Interviewer: A lysine stands out in this site, forming a salt bridge with the starting antibody Fv. The target is an HTH arsR-type domain-containing protein from Cyanobacteriota.

Target: MQSISPTIISGFHALSDPLRITILELLREQELCVCELGEALGVTGSKLSFHLKTLKDAGLVRSRQEGRWIYYGLNLAQFVALEQYLSEYRRFSQILPARPCT

Starting Fv: VH: QVQLVQSGAEVKKPGASVKVSCKGSGYNFSLGAIHWVRQAPGQRLEWIGEIFPYYEFSYYNQKFKGRVTLTVDISASTAYMELSSLRSEDTAVYYCARLFQNARTGDVSMVWGQGTLVTVSS VL: DVVMTQSPLSLPVTPGEPASISCRSSQSLLNSDGKNFLNWYLQKPGQSPQLLIYGGSNRASGVPDRFSGSGSGTDFTLKISRVEAEDVGVYYCMQELGYTHTFGQGTKVEIK

Folding the sequences together gives this model.
């Protein structure tokens, strides 16, 4: 069994922001360069760099350089890790009845 | 041509609310943030907040927390800024703005509305 | 809150001379990718602001090459290599670190 990634907490932290979720949604079916993301979101590359770094450090995206352009894409392995973490709460959980309040 | 056209000047009494409109044309209004900035007479520019029409979410300057609301009407290509509980220090010119980045060339520019004077006086 | 401090606040110039404006932030604006969260704007008399420089050093579209931005972290400089009469107005730096944005006090550039 693979140990839980040390980036589990950073993964959920990175997902807790509406702008970062929007970036991930734009990346669902293709890689995009910083300029394409900036165009879609109407923000500067420096503002995007902050959010893209947060996502990359959390393992949710990866980057590659092709010529002078840097492209970002989803890192699906990290999404699997977060999904597996959540599923462990359901898989072996036994939920006891609440005690009556007094 | 890409334009942001704002509603006309407003005169308000303390305690009232004002709603400034910003109509975009010449581009797909559902893509890209609208920023709001104000300038009191003789003062520096002050950022109020920004709204992303995609999922309609906003970030606000904490100075205005609870008094400012940013909204959009995508079918009308219009963003709105509403400021409530007005005070005399809210007298300012209010601007909307949008950044444009050409994905092919990487060129960056910013389009500003013409400004809306809001005067708060008794 | 990130505090932005400009100097000088008033800058009389002669056309053809260079001009230099400083902007200091209370926190570093440099991210780990080496990009700075710092923009420069010009507001000409009676006009809406216009973007000059973004990311510390990148000229916006249509901005003449006599404008240049430099600096990193907490200290930034806008330079105009040869001032022209049309360059008069108030220059602002702005930080966009995180979710809040803060302008400097402004530097009024005027012809002496």
């Amino acid at each position: 069994m693979q140990s839980i990634s040390p980036t589990i907490i950073s993964g959920f932290h990175a997902l807790s922001d509406p702008l970062r979720i929007t970036i991930l949604e734009l990346l669902r079916e293709q890689e995009l360069c910083v300029c394409e993301l900036g165009e879609a979101l109407g923000v500067t590359g420096s503002k995007l760099s902050f959010h893209l770094k947060t996502l990359k450090d959390a393992g949710l995206v990866r980057s590659r350089q092709e010529g002078r352009w840097i492209y970002y894409g989803l890192n699906l392995a990290q999404f699997v890790a977060l999904e597996q973490y959540l599923s462990e709460y359901r898989r072996f959980s036994q939920i006891l009845p609440a005690r009556p309040c007094t | 041509q890409v334009q942001l056209v704002q509603s006309g000047a407003e005169v308000k009494k303390p305690g009232a609310s004002v709603k400034v409109s910003c109509k975009g044309s010449g581009y797909n209004f559902s893509l890209g943030a609208i920023h709001w900035v104000r300038q009191a007479p003789g003062q520096r520019l002050e950022w109020i907040g920004e709204i992303f029409p995609y999922y309609e979410f906003s970030y606000y300057n904490q100075k205005f927390k609870g008094r400012v609301t940013l909204t959009v009407d995508i079918s009308a290509s219009t963003a709105y800024m509403e400021l409530s509980s007005l005070r005399s220090e809210d007298t300012a010119v209010y601007y909307c703005a949008r950044l444009f980045q050409n994905a092919r060339t990487g060129d960056v520019s910013m389009v500003w509305g013409q400004g809306t004077l809001v005067t708060v006086s008794s | 809150d990130v505090v932005m401090t400009q100097s000088p606040l008033s800058l009389p110039v002669t056309p053809g001379e260079p001009a230099s404006i400083s902007c200091r932030s209370s926190q570093s604006l440099l991210n780990s990718d080496g990009k700075n969260f710092l923009n420069w704007y010009l507001q000409k008399p009676g006009q809406s602001p216009q973007l000059l420089i973004y990311g510390g050093s990148n000229r916006a579209s249509g901005v003449p090459d006599r404008f240049s931005g430099s600096g990193s972290g907490t200290d930034f400089t806008l330079k105009i290599s040869r001032v022209e009469a049309e360059d008069v107005g108030v220059y602002y730096c702005m930080q966009e670190l995180g979710y809040t944005h803060t302008f400097g006090q402004g530097t009024k550039v005027e012809i002496k």

How should I read the results?

Designer: All structures and outcomes are computed predictions, unconfirmed by experiment. H: and L: mark the binder's heavy and light chains, each numbered sequentially, and target residues have no prefix.

Interviewer: H:F52, in CDR-H2, rests against L19, L41 and V43. Could H:F52Y boost binding?

Designer: Yes, predicted binding rises, making this the best design so far. Tyrosine keeps L19 and V43, while H:A103 gains E39 and L:Y99 gains R20 and F50. The benefit may come from the interface settling differently.

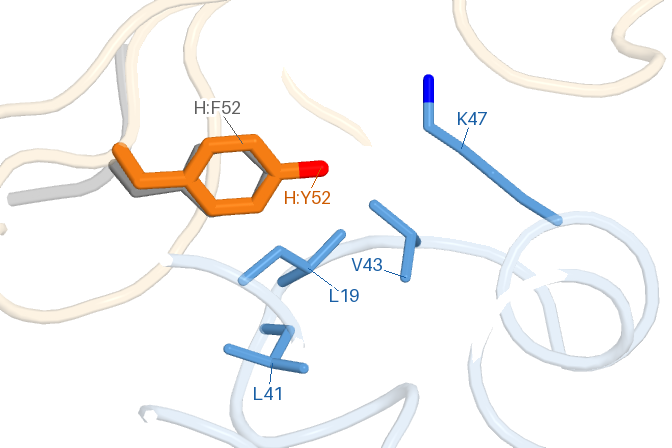
H:F52Y, with the old side chain gray, the new one orange, and target L19, L41, V43 and K47 blue. Here and below, any dashes link polar atoms that lie close in one sampled model; the text counts only contacts that most of the models share.

Interviewer: H:F57 lies against P18 and L19, and L:D33 in CDR-L1 hydrogen-bonds to S49. Does H:F57Y+L:D33N push affinity up or down?

Designer: Far down, in the prediction. No reliable binding arrangement emerges, so contacts cannot explain why such conservative mutations cost so much.

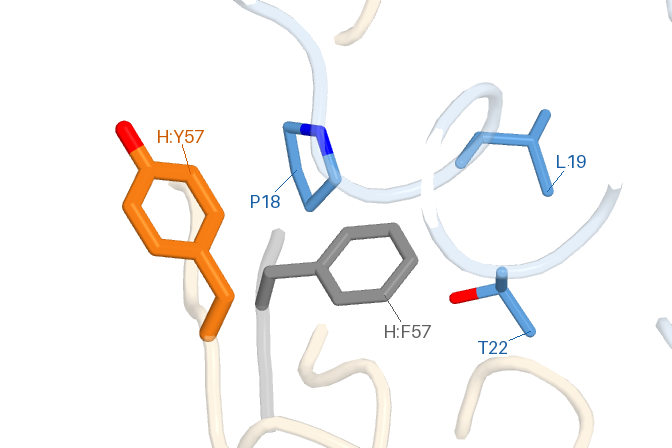
H:F57Y beside P18, L19 and T22.

Interviewer: H:L31 in CDR-H1 grazes A40 and L41, while L:E96 in CDR-L3 hydrogen-bonds to T44 and S46. Should H:L31F+L:E96D bind worse than the best design so far?

Designer: Yes, it is predicted to. Phenylalanine only brushes L26 and A40, and the shorter aspartate holds no steady contact. Either could be responsible.

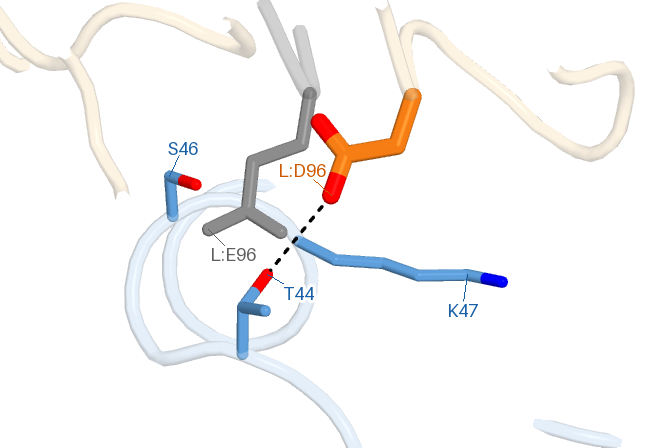
L:E96D beside T44, S46 and K47.

Interviewer: H:Y52 contacts L19 and V43, and H:Q101 in CDR-H3 skims C35, G38, E39 and the V43 to G45 stretch. Is H:Y52F+H:Q101V predicted to strengthen or weaken binding?

Designer: Neither, so it isn't kept. Valine settles against G38 and E39, but contacts elsewhere with T22, F50 and K47 disappear. Valine may be offsetting the return to phenylalanine.

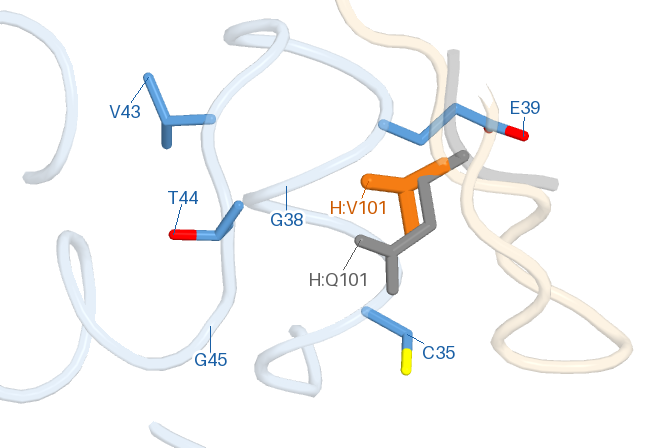
H:Q101V beside C35, G38, E39 and V43 to G45.

Interviewer: Does H:Y52F+L:E96F improve affinity? It pairs that reversion beside L19 and V43 with replacing the glutamate bonded to T44 and S46.

Designer: No, predicted affinity drops sharply, with no dependable placement. Phenylalanine at H:52 is compatible with docking in earlier designs, so I suspect the bulky ring at L:96.

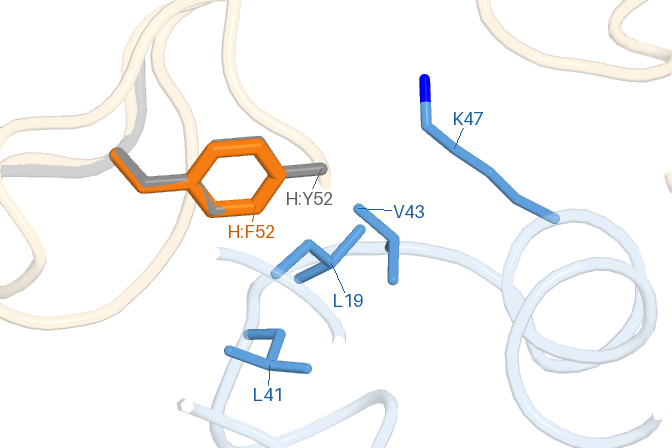
H:Y52F overlaid on the earlier pose, near L19, L41, V43 and K47.

Interviewer: H:Y59 in CDR-H2 nestles against D17 and L19, hydrogen-bonding to D17 and the L19 backbone. L:Y99 bonds to D17 and R20 and touches F50 and H51. Could H:Y59W+L:Y99F boost binding?

Designer: No, modelled binding falls steeply and the complex becomes uncertain. Both mutations remove hydroxyls directed at D17, possibly leaving its charge poorly satisfied.

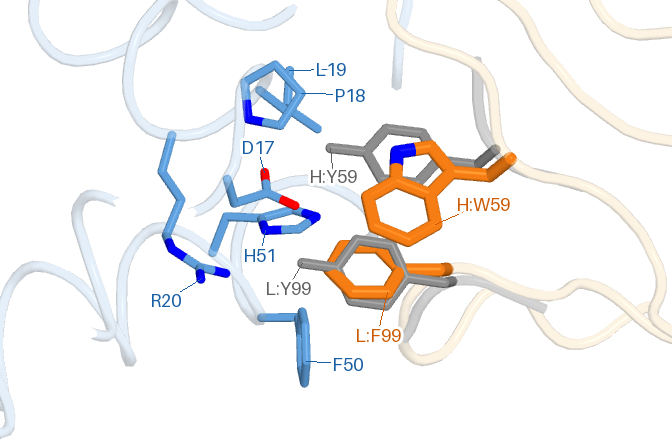
H:Y59W+L:Y99F overlaid on the earlier pose, near D17, L19, R20, F50 and H51.

Interviewer: H:Y59I+L:D33V replaces that tyrosine at D17 and L19, plus the aspartate bonded to S49. Does affinity go up or down?

Designer: Far down, by prediction, with no credible docking. Neither new side chain can hydrogen-bond, which may matter, but their effects are inseparable here.

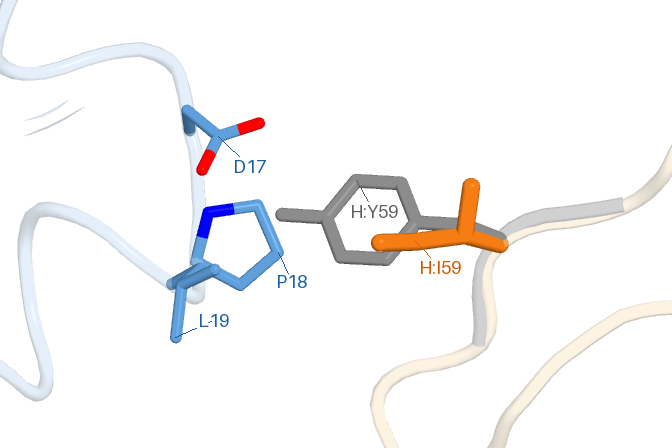
H:Y59I overlaid on the earlier pose, near D17, P18 and L19.

Interviewer: H:Y55 in CDR-H2 leans on T22, and L:Y99 engages D17, R20, F50 and H51. Should H:Y55R+L:Y99N bind worse?

Designer: No, it is predicted to bind better and becomes the best design so far. Arginine forms a salt bridge with E25, and asparagine hydrogen-bonds to D17 and H51. Elsewhere, H:Y59 gains P18, L:L97 gains F50, and H:Q101 bonds to the G45 backbone. Both charge pairing and a compact polar group plausibly help, though neither is isolated.

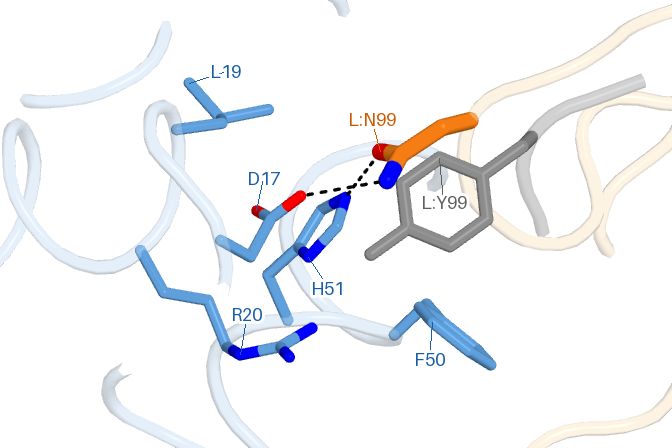
L:Y99N beside D17, R20, F50 and H51.

Interviewer: H:N102 in CDR-H3 hardly reaches E39, and L:L97 sits against F50. Is H:N102S+L:L97I predicted to strengthen or weaken binding?

Designer: Neither, and it isn't kept. Both replacements make much the same contacts. L:E96 gains a hydrogen bond to S46 while H:G32 loses its backbone bond to A40, perhaps an even trade.

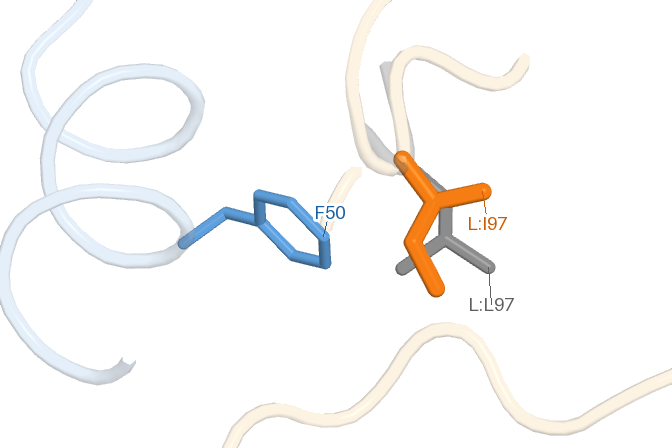
L:L97I beside F50.

Interviewer: L:F37 in CDR-L1 covers S46 and F50, and L:E96 bonds to T44. Does L:F37L+L:E96L improve affinity?

Designer: No, predicted affinity is about steady, so neither carries forward. The leucines only graze the target around K47. L:L97 loses F50 and L:H101 loses its packing against K47, while H:V108 gains T44. The glutamate's hydrogen bond looks dispensable here.

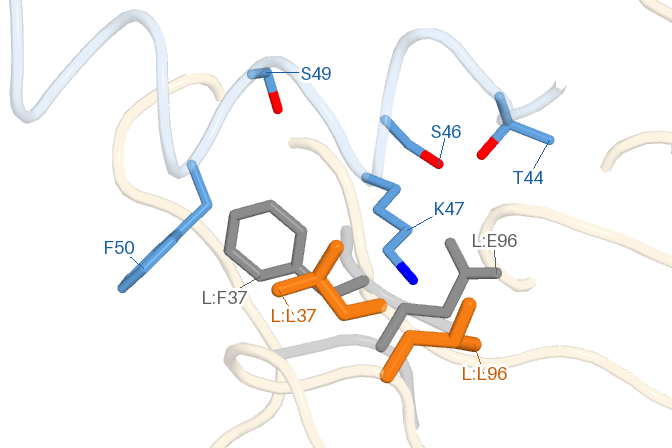
L:F37L+L:E96L beside T44, S46, K47 and F50.

Interviewer: L:N31 lightly touches S49, F50 and K53, and framework residue L:Y54 rests on T44. Could L:N31Y+L:Y54R boost binding?

Designer: No, predicted binding declines. The new tyrosine lies against F50 and K53, but arginine scarcely reaches T44, and other contacts with T44, G45 and F50 vanish. Those losses may outweigh the added packing.

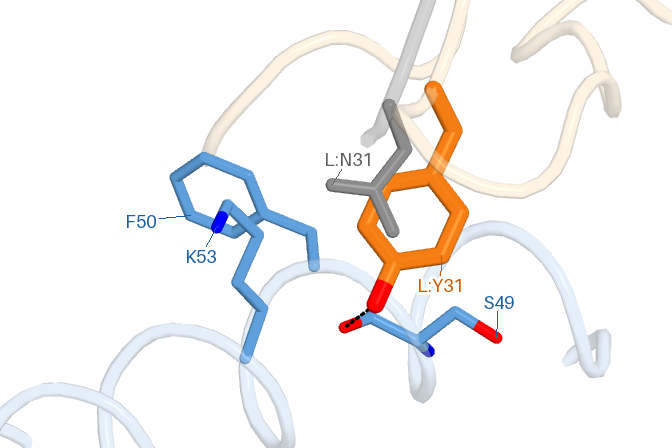
L:N31Y beside S49, F50 and K53.

Interviewer: H:Y52 covers L19 and V43, and H:R55 pairs with E25. Which way does H:Y52L+H:R55G push affinity?

Designer: Steeply down, in the prediction, leaving no trustworthy pose. Giving up an aromatic ring and a salt bridge together probably undermines CDR-H2's hold.

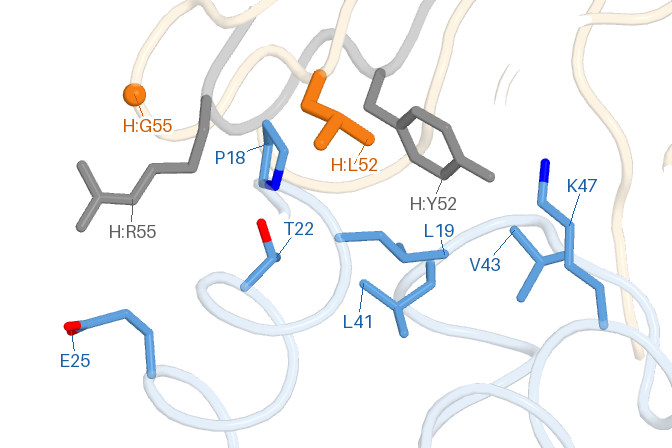
H:Y52L+H:R55G beside L19, T22, E25 and V43.

Interviewer: H:Y59 now spans D17, P18 and L19, with its hydrogen bonds intact. Should H:Y59W alone bind worse?

Designer: Yes, far worse by prediction, with no convincing placement. This mutation is enough by itself, probably because tryptophan is too large and cannot reproduce tyrosine's hydrogen-bond geometry.

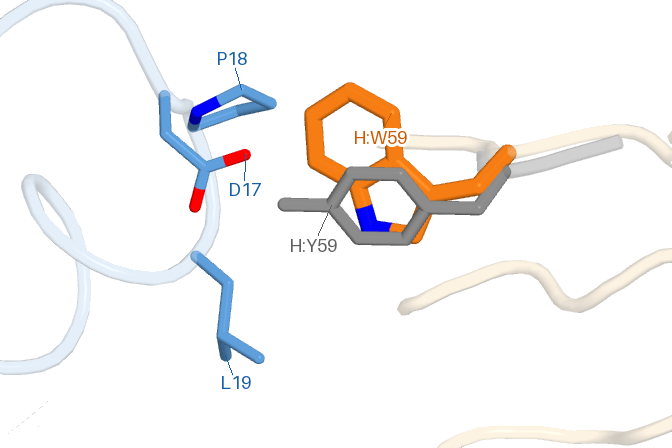
H:Y59W overlaid on the earlier pose, near D17, P18 and L19.

Interviewer: H:Y59F+L:D33G changes that same tyrosine and an aspartate that now merely brushes S49. Is it predicted to strengthen or weaken binding?

Designer: To weaken it greatly. Phenylalanine keeps the packing against D17, P18 and L19 but loses the hydrogen bonds, which points to the hydroxyl. However, glycine makes no steady contact and might also loosen CDR-L1.

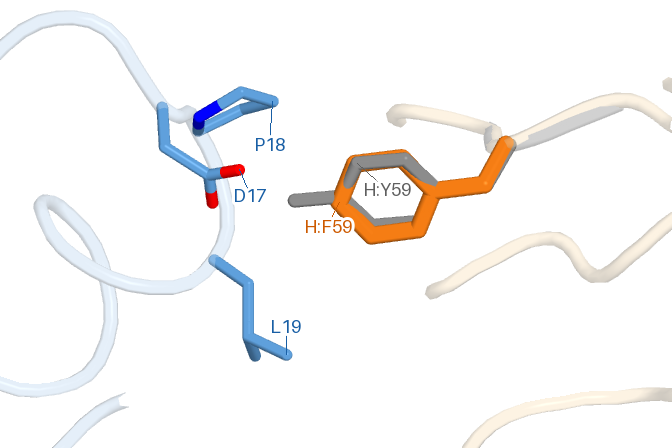
H:Y59F beside D17, P18 and L19.

Interviewer: H:E50 in CDR-H2 makes the salt bridge with K47. H:A103 in CDR-H3 fits against C35, E36 and E39, its backbone bonding to E39. Does H:E50V+H:A103I improve affinity?

Designer: No, computed affinity plunges and the docking is unresolved. Valine cannot pair with the lysine's charge, and isoleucine may crowd the helix. Either could explain it.

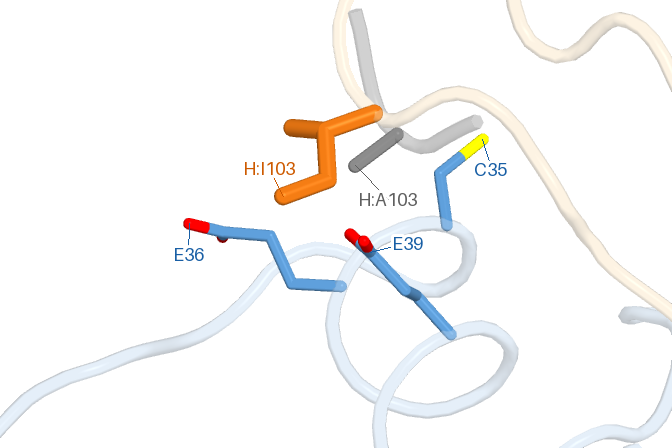
H:A103I beside C35, E36 and E39.

Interviewer: H:L31 grazes A40, and H:Q101 bonds to the G45 backbone. Could H:L31G+H:Q101V boost binding?

Designer: Yes, predicted binding improves, and both are kept. Glycine skims A40 and L41, while valine fits against C35, G38 and E39. That packing may outweigh losing the G45 bond and H:G32's backbone bond to A40. This agrees with the earlier valine variant, though glycine could contribute.

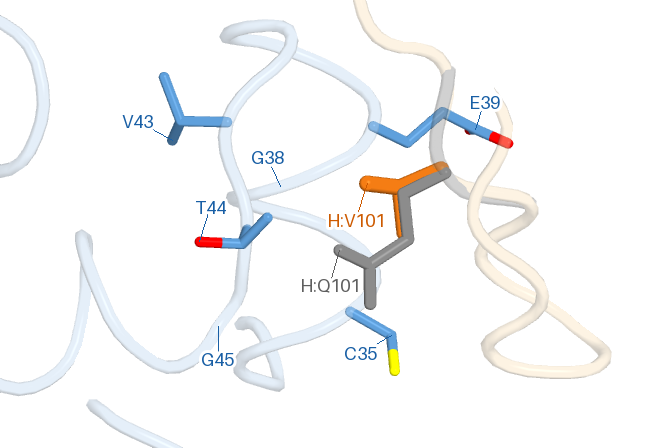
H:Q101V beside C35, G38, E39 and G45.

Interviewer: Which design is best overall?

Designer: The one carrying H:L31G+H:F52Y+H:Y55R+H:Q101V+L:Y99N. Its predicted binding is far better than the starting design's, with moderate confidence in the interface.

Final Fv: VH: QVQLVQSGAEVKKPGASVKVSCKGSGYNFSGGAIHWVRQAPGQRLEWIGEIYPYREFSYYNQKFKGRVTLTVDISASTAYMELSSLRSEDTAVYYCARLFVNARTGDVSMVWGQGTLVTVSS VL: DVVMTQSPLSLPVTPGEPASISCRSSQSLLNSDGKNFLNWYLQKPGQSPQLLIYGGSNRASGVPDRFSGSGSGTDFTLKISRVEAEDVGVYYCMQELGNTHTFGQGTKVEIK

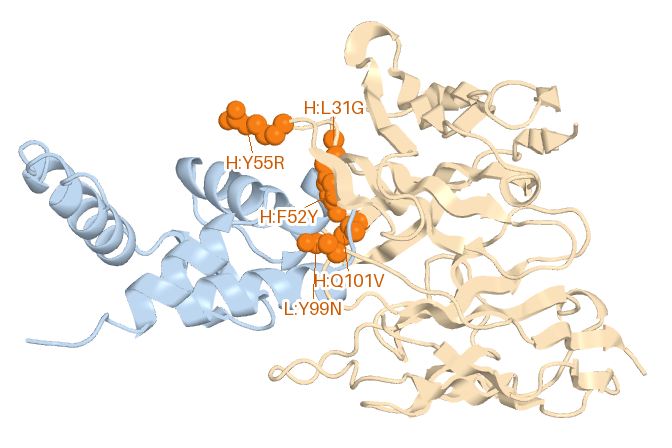
The final complex, with the target pale blue, the binder pale orange and side chains that differ from the start as orange spheres.

Interviewer: What does this target want from a binder?

Designer: The predictions favor aromatic CDR-H2 residues over P18, L19, T22 and V43, namely H:Y52, H:Y54 and H:F57, alongside H:Y59 with its hydrogen bonds to D17 and the L19 backbone. Around them, they favor complementary charges, H:E50 for K47 and H:R55 for E25, and polar L:N99 for D17 and H51. Compact, nonpolar H:V101 and H:A103 suit the helix from C35 to E39. Several of these preferences rest on paired mutations.

The predictions tolerate some aliphatic replacements at L:37, L:96 and L:97. They disfavor replacing H:Y59, most clearly with tryptophan. Less certainly, they argue against changing L:D33, putting a ring at L:96 or removing either salt bridge.